# Designing a minibinder against rubredoxin, one edit at a time

The target is rubredoxin from Thiotrichales, and the binder is a 67-residue minibinder.

Target sequence: MRQQEPCERVSELVRCFQHIYQTRMQDMPMVNPALSVDVIGFRTWQQRCVGILITPWFMNLIVLFEQPTEKVSLPHADEKYHYQFPSGHYEFLVCHEESLGLYHSCSLFSPMFDFNSQELAQQTAQHILTLLWQAPEKQIKPKDNEKKTLSRRELLRGKFSAGSS

Starting binder: QRTLAERLEEVMSDPEFVERMREGFKSDDLEVRAEAHATFGEILSVPQQGDPEYYEVFREFYEAVFQ

In silico complex, binder last:
């Protein structure tokens, strides 16, 4: 029978990163103690599961495959994969974790010290997902030319620039 | 033939790279700051389990950049 519920793999993702936090990261200086591992807005898209992973040390856009990869050579350094989302073209790092197999990751925030609460991180993730799934022509275009097309760099620059002040 | 982790350990130990990252995070140029954040995020997004040396190198790198 076909598996149509990506939530099971999302639970694997959460458990994986909670384990990483508990065994390796919790004493690291870039850990924001106001935050915890969480997932936002995962949905099925093109037979992938796409959403945002929040940890105390990063916020990343994640693509999970419906089935874990088996007996696949691990990626070598800097292997990239490209996706065309409704909002634009984005470059993802090819990653591997033993408990997940291969997955794709696009960094949004790192470190996470601009977020003083889990609620703020969650709200930011929801906003990014709205932009991700919205075609550029459907985004509001004021009389001034503020935004034309979103890309990974434009999305990231906006968030870092706005949050840094 | 080096792994990604081994290459990142070498880069994080390079004083010129550390200084570029420090300057990048403090730059008045928004694009330079965004590039520093993206570069740091790529380093941090490689979850390296089972190699304590990687985490110690990363800790030293973080302290050097954000000190």
């Amino acid at each position: 029978m076909r598996q149509q519920e990506p939530c099971e793999r999302v639970s694997e993702l959460v458990r994986c990163f909670q384990h990483i936090y508990q065994t390796r990261m919790q004493d690291m200086p870039m850990v924001n103690p106001a935050l915890s591992v969480d997932v936002i807005g995962f949905r099925t898209w093109q037979q992938r599961c796409v959403g945002i992973l929040i940890t105390p040390w990063f916020m990343n856009l994640i693509v999970l495959f419906e089935q874990p990869t088996e007996k696949v050579s691990l990626p070598h350094a800097d292997e990239k994969y490209h996706y065309q989302f409704p909002s634009g073209h984005y470059e993802f790092l090819v990653c591997h974790e033993e408990s997940l197999g291969l997955y794709h990751s696009c960094s949004l925030f790192s470190p996470m010290f601009d977020f003083n609460s889990q609620e703020l991180a969650q709200q930011t993730a929801q906003h990014i997902l709205t932009l991700l799934w919205q075609a550029p022509e459907k985004q509001i275009k004021p009389k001034d030319n503020e935004k034309k097309t979103l890309s990974r760099r434009e999305l990231l620059r906006g968030k870092f620039s706005a949050g840094s002040s | 033939q080096r792994t990604l982790a081994e290459r990142l350990e070498e880069v994080m130990s390079d004083p010129e790279f550390v200084e570029r990252m420090r300057e990048g995070f403090k730059s008045d140029d928004l694009e330079v700051r965004a590039e520093a954040h993206a570069t740091f995020g790529e380093i941090l997004s490689v979850p390296q389990q089972g190699d304590p040396e990687y985490y110690e190198v990363f800790r030293e790198f973080y302290e050097a950049v954000f000190q």

Nothing here was measured in a lab: the structures and the binding outcomes are all computational predictions.

## 1. G41N

The first edit swaps G41, on the binder's helix 3, for asparagine. Relative to the best design so far, which is still the start, G41N makes the binder a much poorer predicted binder of the target. G41 sits close to the target's S107 and S110 without making firm contact. With N41, the model no longer settles on a reliable pose, so there are no new contacts to read. A likely reason is size: glycine has no side chain, and asparagine needs room. The start stays the best design so far.

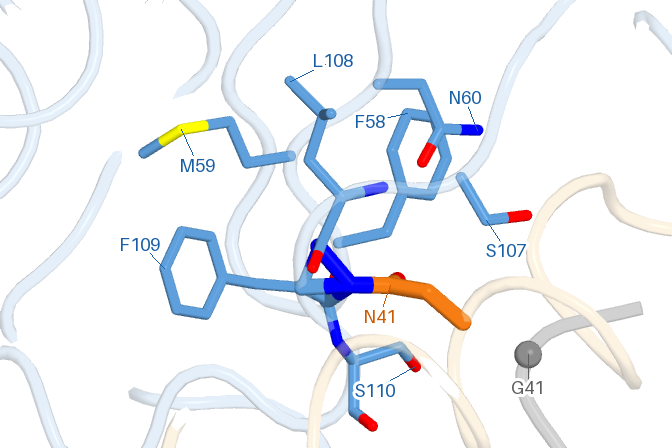
Close-up of G41N, with the old side chain in gray, the new one in orange and target residues including F58, N60, S107 and S110 in blue. Each close-up shows one of several predicted models, with close polar atoms joined by dashes; the text follows the consensus of the predictions, so the two can differ.

## 2. L30K

This edit turns L30, also on helix 3, into lysine. There is reason to expect that L30K makes binding to the target weaker. Neither L30 nor K30 holds a steady contact with the target, so the direct contacts don't explain the result. The predicted pose does shift, though, and the binder's E42 loses its salt bridge with the target's K80, while Q49 stops packing on I20. The start is kept.

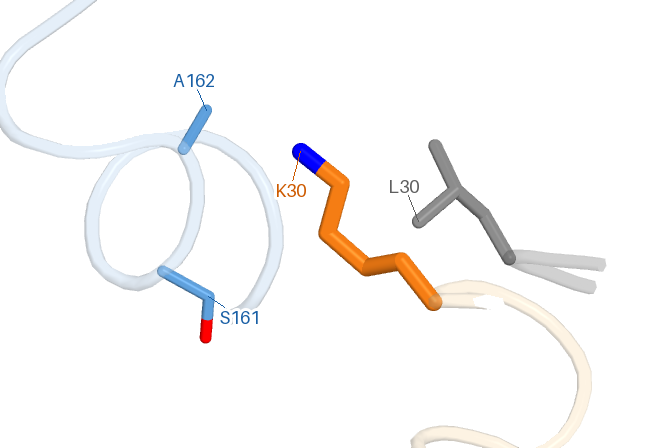
Close-up of L30K, with the target's S161 and A162 drawn.

## 3. S45D/F58H/Y62F

Three edits arrive together, one on helix 3 and two on helix 4. For binding to the target, S45D/F58H/Y62F is predicted to be detrimental. S45 hydrogen-bonds to the target's N60; D45 bonds to S107 and S110 instead. F58 packs on M28 and M30, but H58 only comes near M30. F62 keeps M30 and trades P29 for P111. The pose shifts, and E42 loses its salt bridge with K80. The smaller, more polar H58 may cover the methionines less well, but the trial can't separate the three edits. The start remains the best design so far.

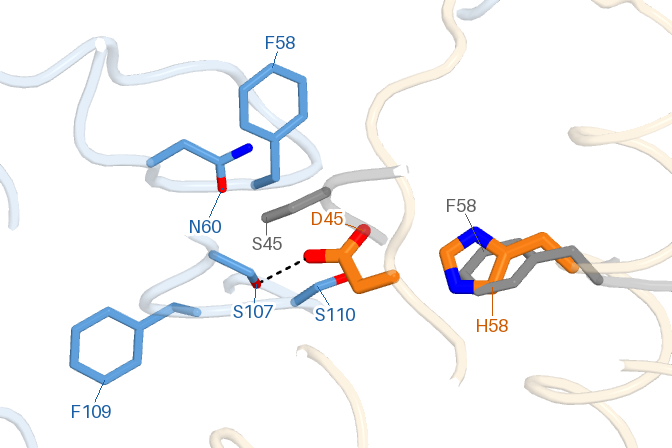
Close-up of S45D and F58H, with the old binder laid onto the new pose and the target's F58, N60, S107, F109 and S110 drawn.

## 4. Q1N/L30H/G41T

Here Q1, in the loop at the binder's start, becomes asparagine, L30 becomes histidine and G41 becomes threonine. Relative to the best design so far, Q1N/L30H/G41T seems, in the predictions, to strongly disfavor complex formation with the target. Q1 lies near the target's H76, L30 has no steady contact, and G41 again sits by S107 and S110. The model finds no trustworthy pose for the edited binder. Threonine's added bulk at 41 is a plausible cause, though not an isolated one. The start carries on.

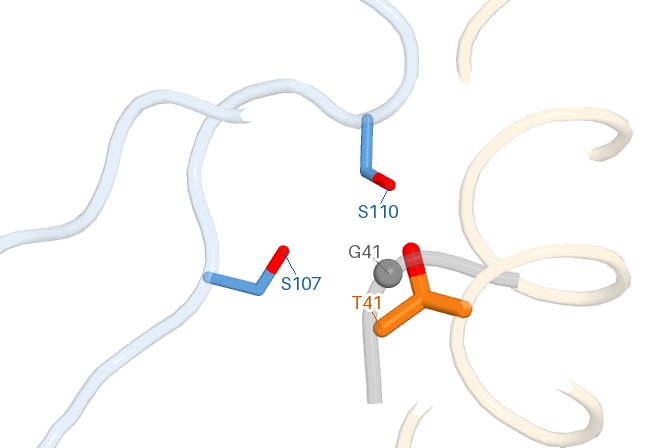
Close-up of G41T beside the target's S107 and S110.

## 5. A34V/E42Q/Y55N

These edits change two positions on helix 3 and one on helix 4. The binder with A34V/E42Q/Y55N is predicted to underperform the best design so far. V34 gains contacts, packing on the target's R153 and F160. E42, however, has salt bridges with K80 and R152, and Q42 packs on L93 instead. Y55 packs on R24 and M25, while N55 merely sits near R24 and M28. Losing E42's negative charge beside two positive residues probably hurts, but the other edits may contribute. The start is unchanged.

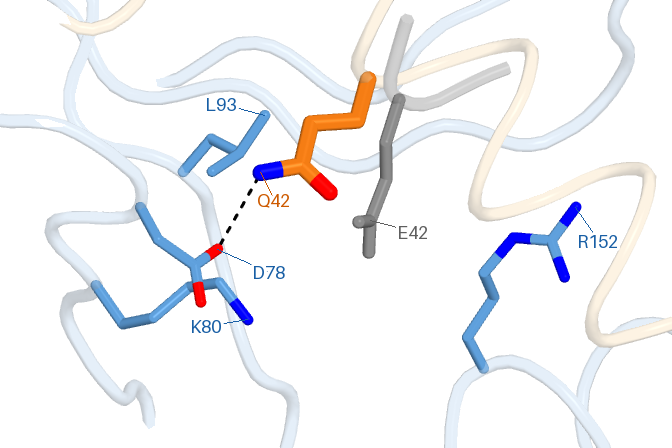
Close-up of E42Q, with the target's D78, K80, L93 and R152 drawn.

## 6. H37Y/F58N/Y62L

Next, H37 on helix 3 becomes tyrosine, while F58 and Y62 on helix 4 become asparagine and leucine. Relative to the best design so far, H37Y/F58N/Y62L makes the binder a poorer predicted binder of the target. Y37 packs on the target's P111 and F160, where H37 was only near S110. But F58 and Y62 both pack on M30 in the start, and neither replacement does. The whole pose is different, perhaps because two aromatic side chains are gone at once. The start holds its place.

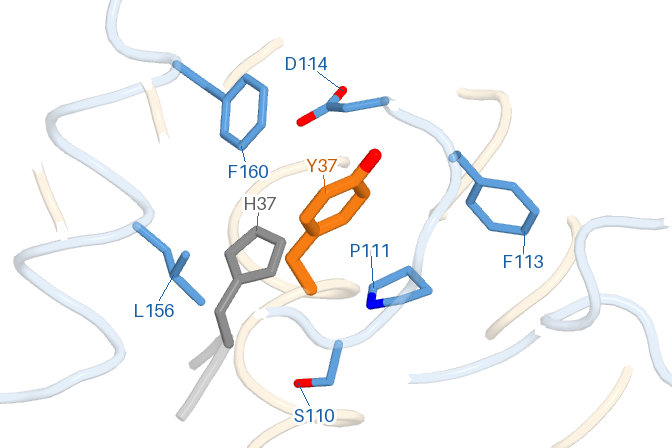
Close-up of H37Y, with target residues including S110, P111, F113 and F160 drawn.

## 7. F40Y

A single edit gives F40, on helix 3, a hydroxyl group. There is reason to expect that F40Y makes binding to the target neither stronger nor weaker. Both F40 and Y40 pack on the target's S110 and P111, so the aromatic ring seems to be what counts. Elsewhere the pose shifts: F25 gains packing on P111, while R59 loses its hydrogen bond to the backbone of D27. With no predicted gain, the edit is not carried forward.

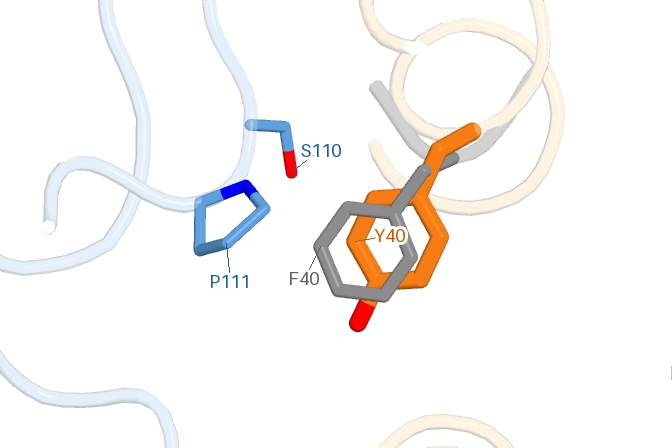
Close-up of F40Y against the target's S110 and P111.

## 8. L4A

This edit trims L4, on helix 1, to alanine. For binding to the target, L4A is predicted to be neutral. L4 packs on the target's A77, and the shorter A4 loses that contact. In the shifted pose, F25 packs on P111 and E31 forms a salt bridge with K148, which may offset the loss. The start still stands as the best design so far.

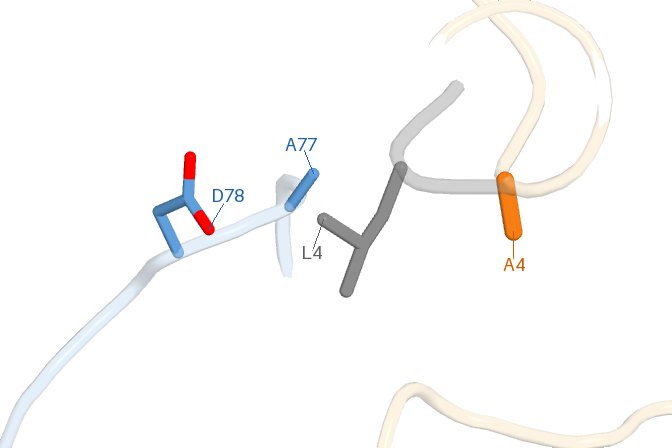
Close-up of L4A near the target's A77 and D78.

## 9. S45M

S45, on helix 3, becomes methionine. Relative to the best design so far, S45M seems, in the predictions, to strongly favor complex formation with the target. S45's hydrogen bond to the target's N60 disappears, and M45 itself lies only loosely near C95. Around it, F25 packs on P111, and H37 packs on F109 and bonds through its own backbone to S107. Y55 loses its packing on R24 and M25. A greasy side chain may simply suit this spot better than a polar one, though the contacts explain only part of so large a gain. S45M becomes the best design so far, and the next edits are built on it.

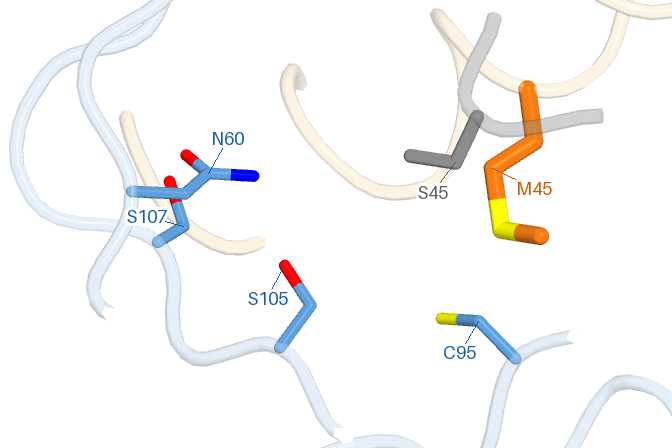
Close-up of S45M, with the target's N60, C95, S105 and S107 drawn.

## 10. E42D

This edit shortens E42 while keeping its negative charge. The binder with E42D is predicted to underperform the best design so far by a wide margin. E42 packs on the target's L93 in this pose; D42 is only in the vicinity of L93 and K80. The shorter side chain probably can't reach as well. H37's backbone bond to S107 and P47's packing on M25 and M28 go too. E42 stays.

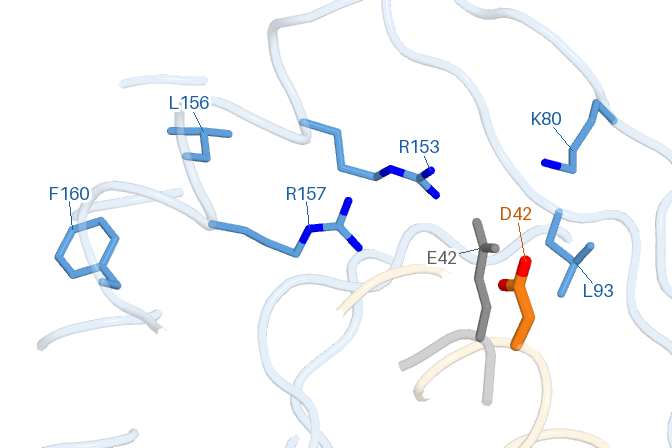
Close-up of E42D, with target residues including K80, L93, R153 and F160 drawn.

## 11. L8R

On helix 1, L8 becomes arginine. Relative to the best design so far, L8R makes the binder a much poorer predicted binder of the target. That is despite a new contact: L8 touches nothing steadily, while R8 forms a salt bridge with the target's D78. Meanwhile the pose shifts, H37 loses its contacts with S107 and F109, and L44 no longer packs on M30. One salt bridge evidently doesn't make up for this in the model. The S45M design is kept.

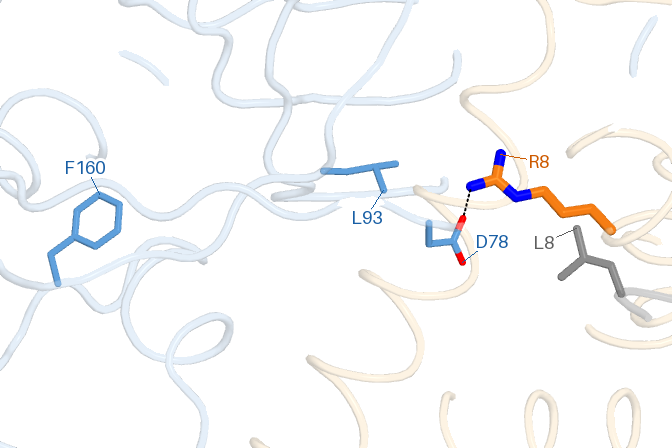
Close-up of L8R, with the target's D78, L93 and F160 drawn.

## 12. Q1E/E35Q/G50A

Two loop positions and one on helix 3 change together. There is reason to expect that Q1E/E35Q/G50A makes binding to the target weaker. Position 1 has no steady contact before or after, and position 50 stays loosely near the target's R24. E35 lies near T149, R152 and R153, while Q35 is near only R153; losing a negative charge beside arginines may matter. The pose also shifts, and L44 swaps packing on M30 for F58. No edit can be singled out, and the best design so far is unchanged.

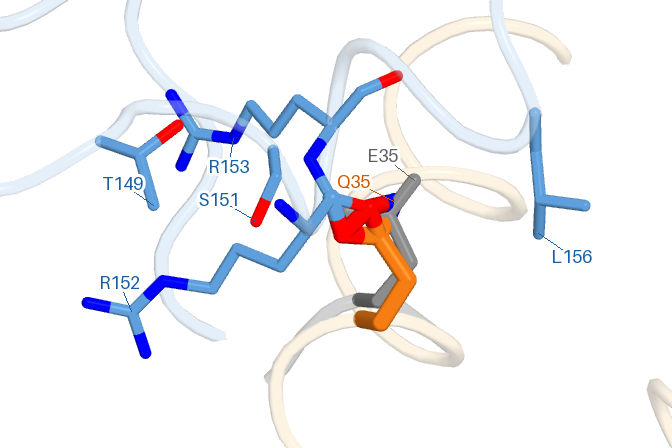
Close-up of E35Q, with target residues including T149, R152 and R153 drawn.

## 13. L44V/P47L/Y55E

This trial edits L44 and P47 on helix 3 and Y55 on helix 4. For binding to the target, L44V/P47L/Y55E is predicted to be beneficial, and plainly so. V44 still packs on the target's M30 and W57, and L47 still packs on M25 and M28. E55 keeps M28 but gives up Y55's hydrogen bond to the backbone of R24. In the shifted pose, F40 also packs on M30 and M45 on F58. The edited side chains largely keep their old partners, so the contacts don't show which edit helps. All three join S45M in the new best design so far.

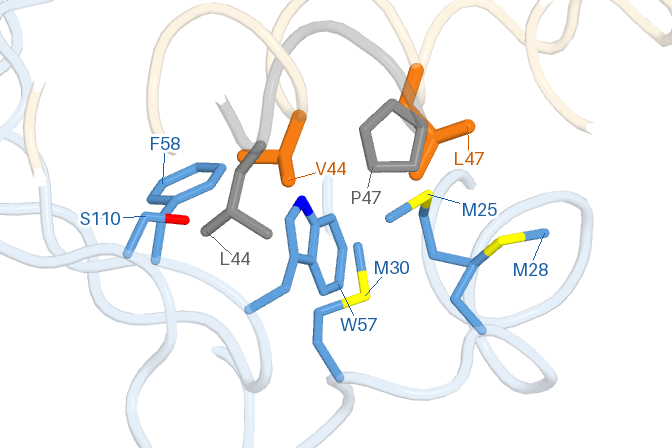
Close-up of L44V and P47L, with the target's M25, M28, M30, W57, F58 and S110 drawn.

## 14. A64L

A64, on helix 4, becomes leucine. Relative to the best design so far, A64L seems to leave predicted complex formation with the target unaffected. Neither side chain has a steady target contact, which fits the result. L4 loses its packing on A77, while Y62 gains a hydrogen bond to the backbone of P29. A64 is retained.

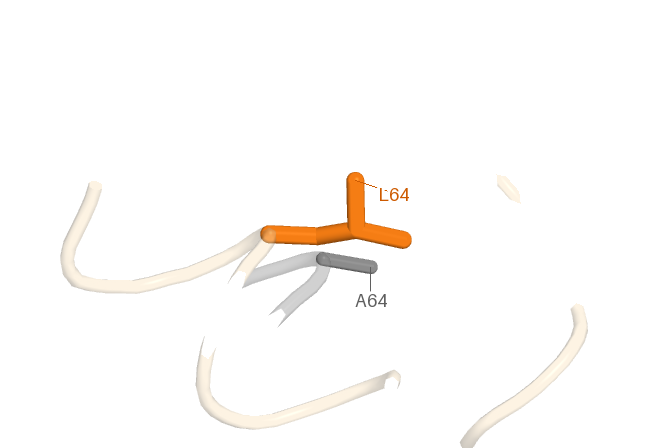
Close-up of A64L, where no target residue is close enough to be drawn.

## 15. R7Q

On helix 1, R7 becomes glutamine. The binder with R7Q is predicted to match the best design so far. R7 lies near the target's A77 and D78 without a firm contact, and Q7 has no steady contact at all. Since R7 forms no salt bridge here, there is probably little to lose. The edit is not carried forward.

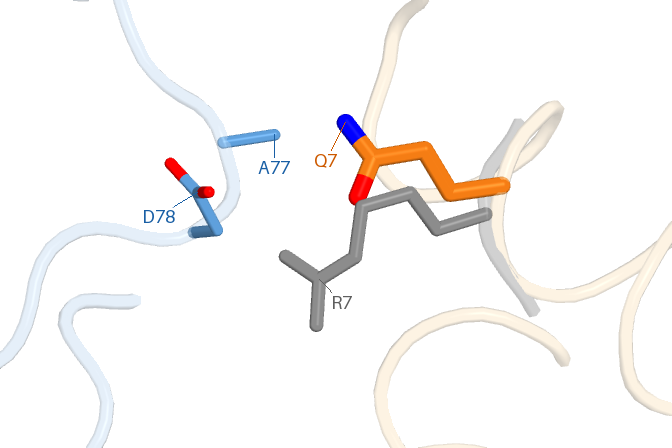
Close-up of R7Q near the target's A77 and D78.

## 16. H37Y/G41Q/L47V

Three helix 3 positions change at once. Relative to the best design so far, H37Y/G41Q/L47V makes the binder a much poorer predicted binder of the target. H37 packs on the target's S110 and hydrogen-bonds to its backbone; Y37 has only loose neighbors. Q41 gains packing on S107 and S110 and a hydrogen bond to S110. V47 keeps M25 but loses M28, as expected of a shorter side chain. Any of the three could be responsible, and the best design so far stands.

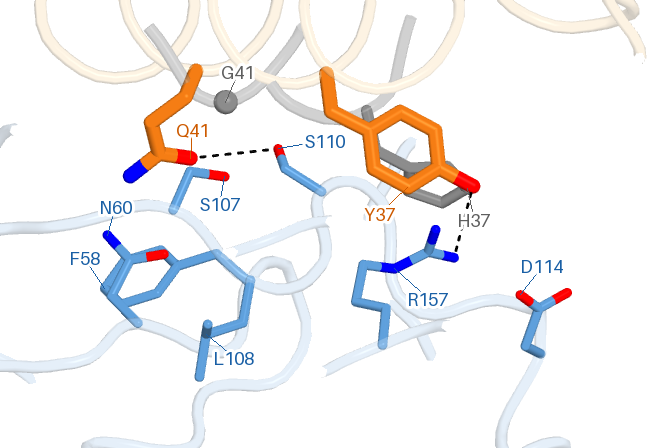
Close-up of H37Y and G41Q, with target residues including S107, L108, S110 and D114 drawn.

## 17. A38S/G41M/Q49L

Again all three edits fall on helix 3. There is reason to expect that A38S/G41M/Q49L makes binding to the target much weaker. S38 stays near the target's S107 and L49 near R24, much as before. M41 gains packing on F58, S107 and S110, yet M45 loses its own packing on F58. The large side chain at 41 may crowd its neighbors, though the edits weren't tested apart. The best design so far remains in place.

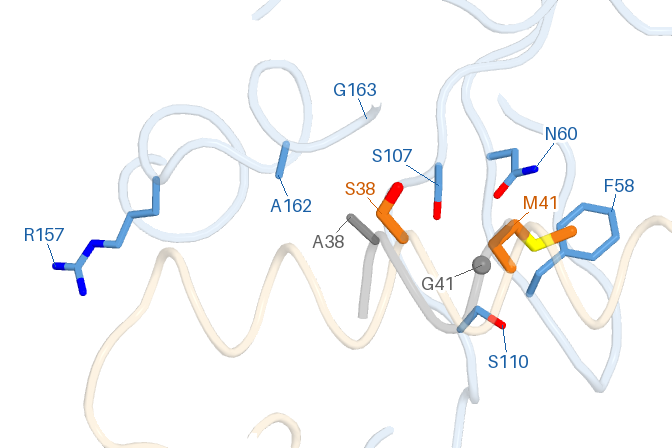
Close-up of G41M and A38S, with target residues including F58, N60, S107 and S110 drawn.

## 18. E31K/F40H/F58E

This trial changes E31 and F40 on helix 3 and F58 on helix 4. For binding to the target, E31K/F40H/F58E is predicted to be strongly detrimental. K31 loses E31's packing on the target's E154, though it also removes a clash of like charges. H40 keeps M30, S110 and P111 and adds hydrogen bonds to S110. E58 still packs on M28 and M30, but a charged side chain is probably a poor match for methionines. The edits can't be separated, and none is kept.

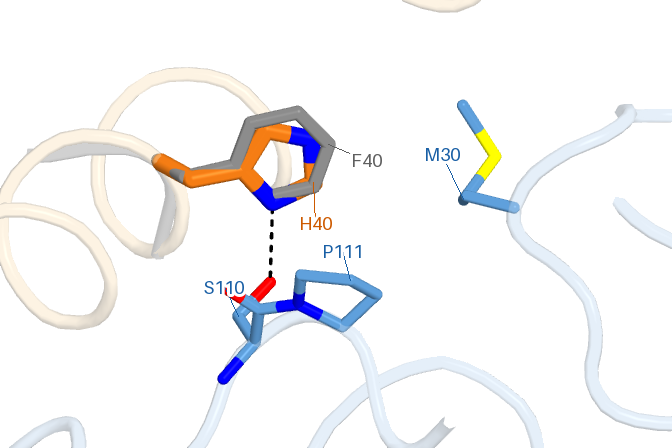
Close-up of F40H, with the target's M30, S110 and P111 drawn.

## 19. L30Q/F40Y/M45T

The edits here all lie on helix 3. Relative to the best design so far, L30Q/F40Y/M45T seems, in the predictions, to disfavor complex formation with the target. Q30 gains packing on the target's L150 and E154. Y40 keeps S110 and P111 but loses M30. M45 packs on F58 and Y103, whereas T45 packs on L93 instead. Threonine's smaller, more polar side chain may fill this spot less well, but the blame could be shared. The best design so far is unchanged.

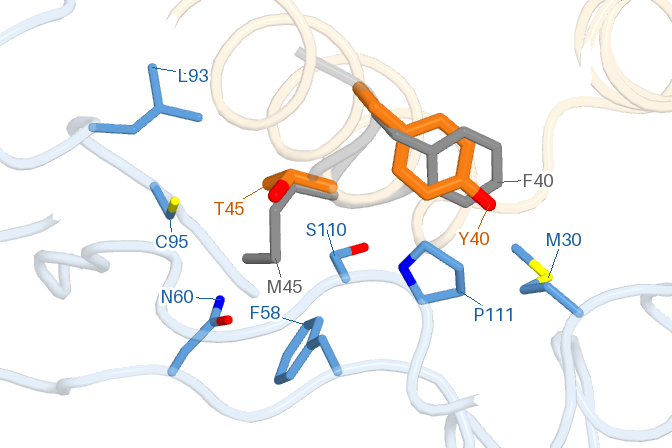
Close-up of F40Y and M45T, with target residues including M30, F58, L93, S110 and P111 drawn.

## The best design overall

The best design overall is the one from trial 13, which carries S45M/L44V/P47L/Y55E and is predicted to bind far better than the start.

Final binder: QRTLAERLEEVMSDPEFVERMREGFKSDDLEVRAEAHATFGEIVMVLQQGDPEYEEVFREFYEAVFQ

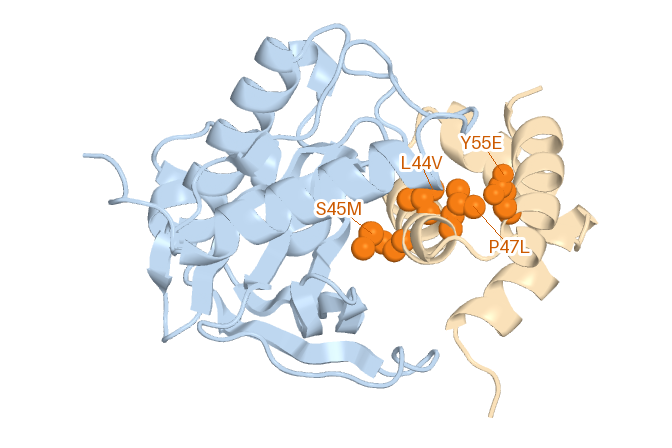
The whole final complex, with the target in pale blue, the binder in pale orange and the side chains that differ from the start as orange spheres.

## What this target wants from a binder

The predictions favor a greasy face on helices 3 and 4. In the final model, V44, L47, F58 and Y62 cover the target's M25, M28, M30 and W57, while F40 and F66 pack on P111. These positions call for hydrophobic or aromatic side chains. F40 tolerates tyrosine when tested alone; polar or charged replacements at F58 appear only in losing groups. At 45, methionine is strongly favored over serine, and aspartate and threonine fare poorly in combinations.

A few polar contacts frame that face. Position 42 favors glutamate, whose length matters: aspartate alone is much worse. In the final model, E42 pairs with the target's K80, R59 bonds to the backbone of D27, and H37 to the backbone of S110.

Position 41 is best left as glycine. Asparagine alone is predicted to be very costly, and threonine, glutamine and methionine all sit in heavily losing groups, even when they add contacts. Charge is also best avoided at L8 and L30, although neither touches the target steadily. By contrast, L4A in the start, and R7Q and A64L later, make little predicted difference, so those positions offer little leverage.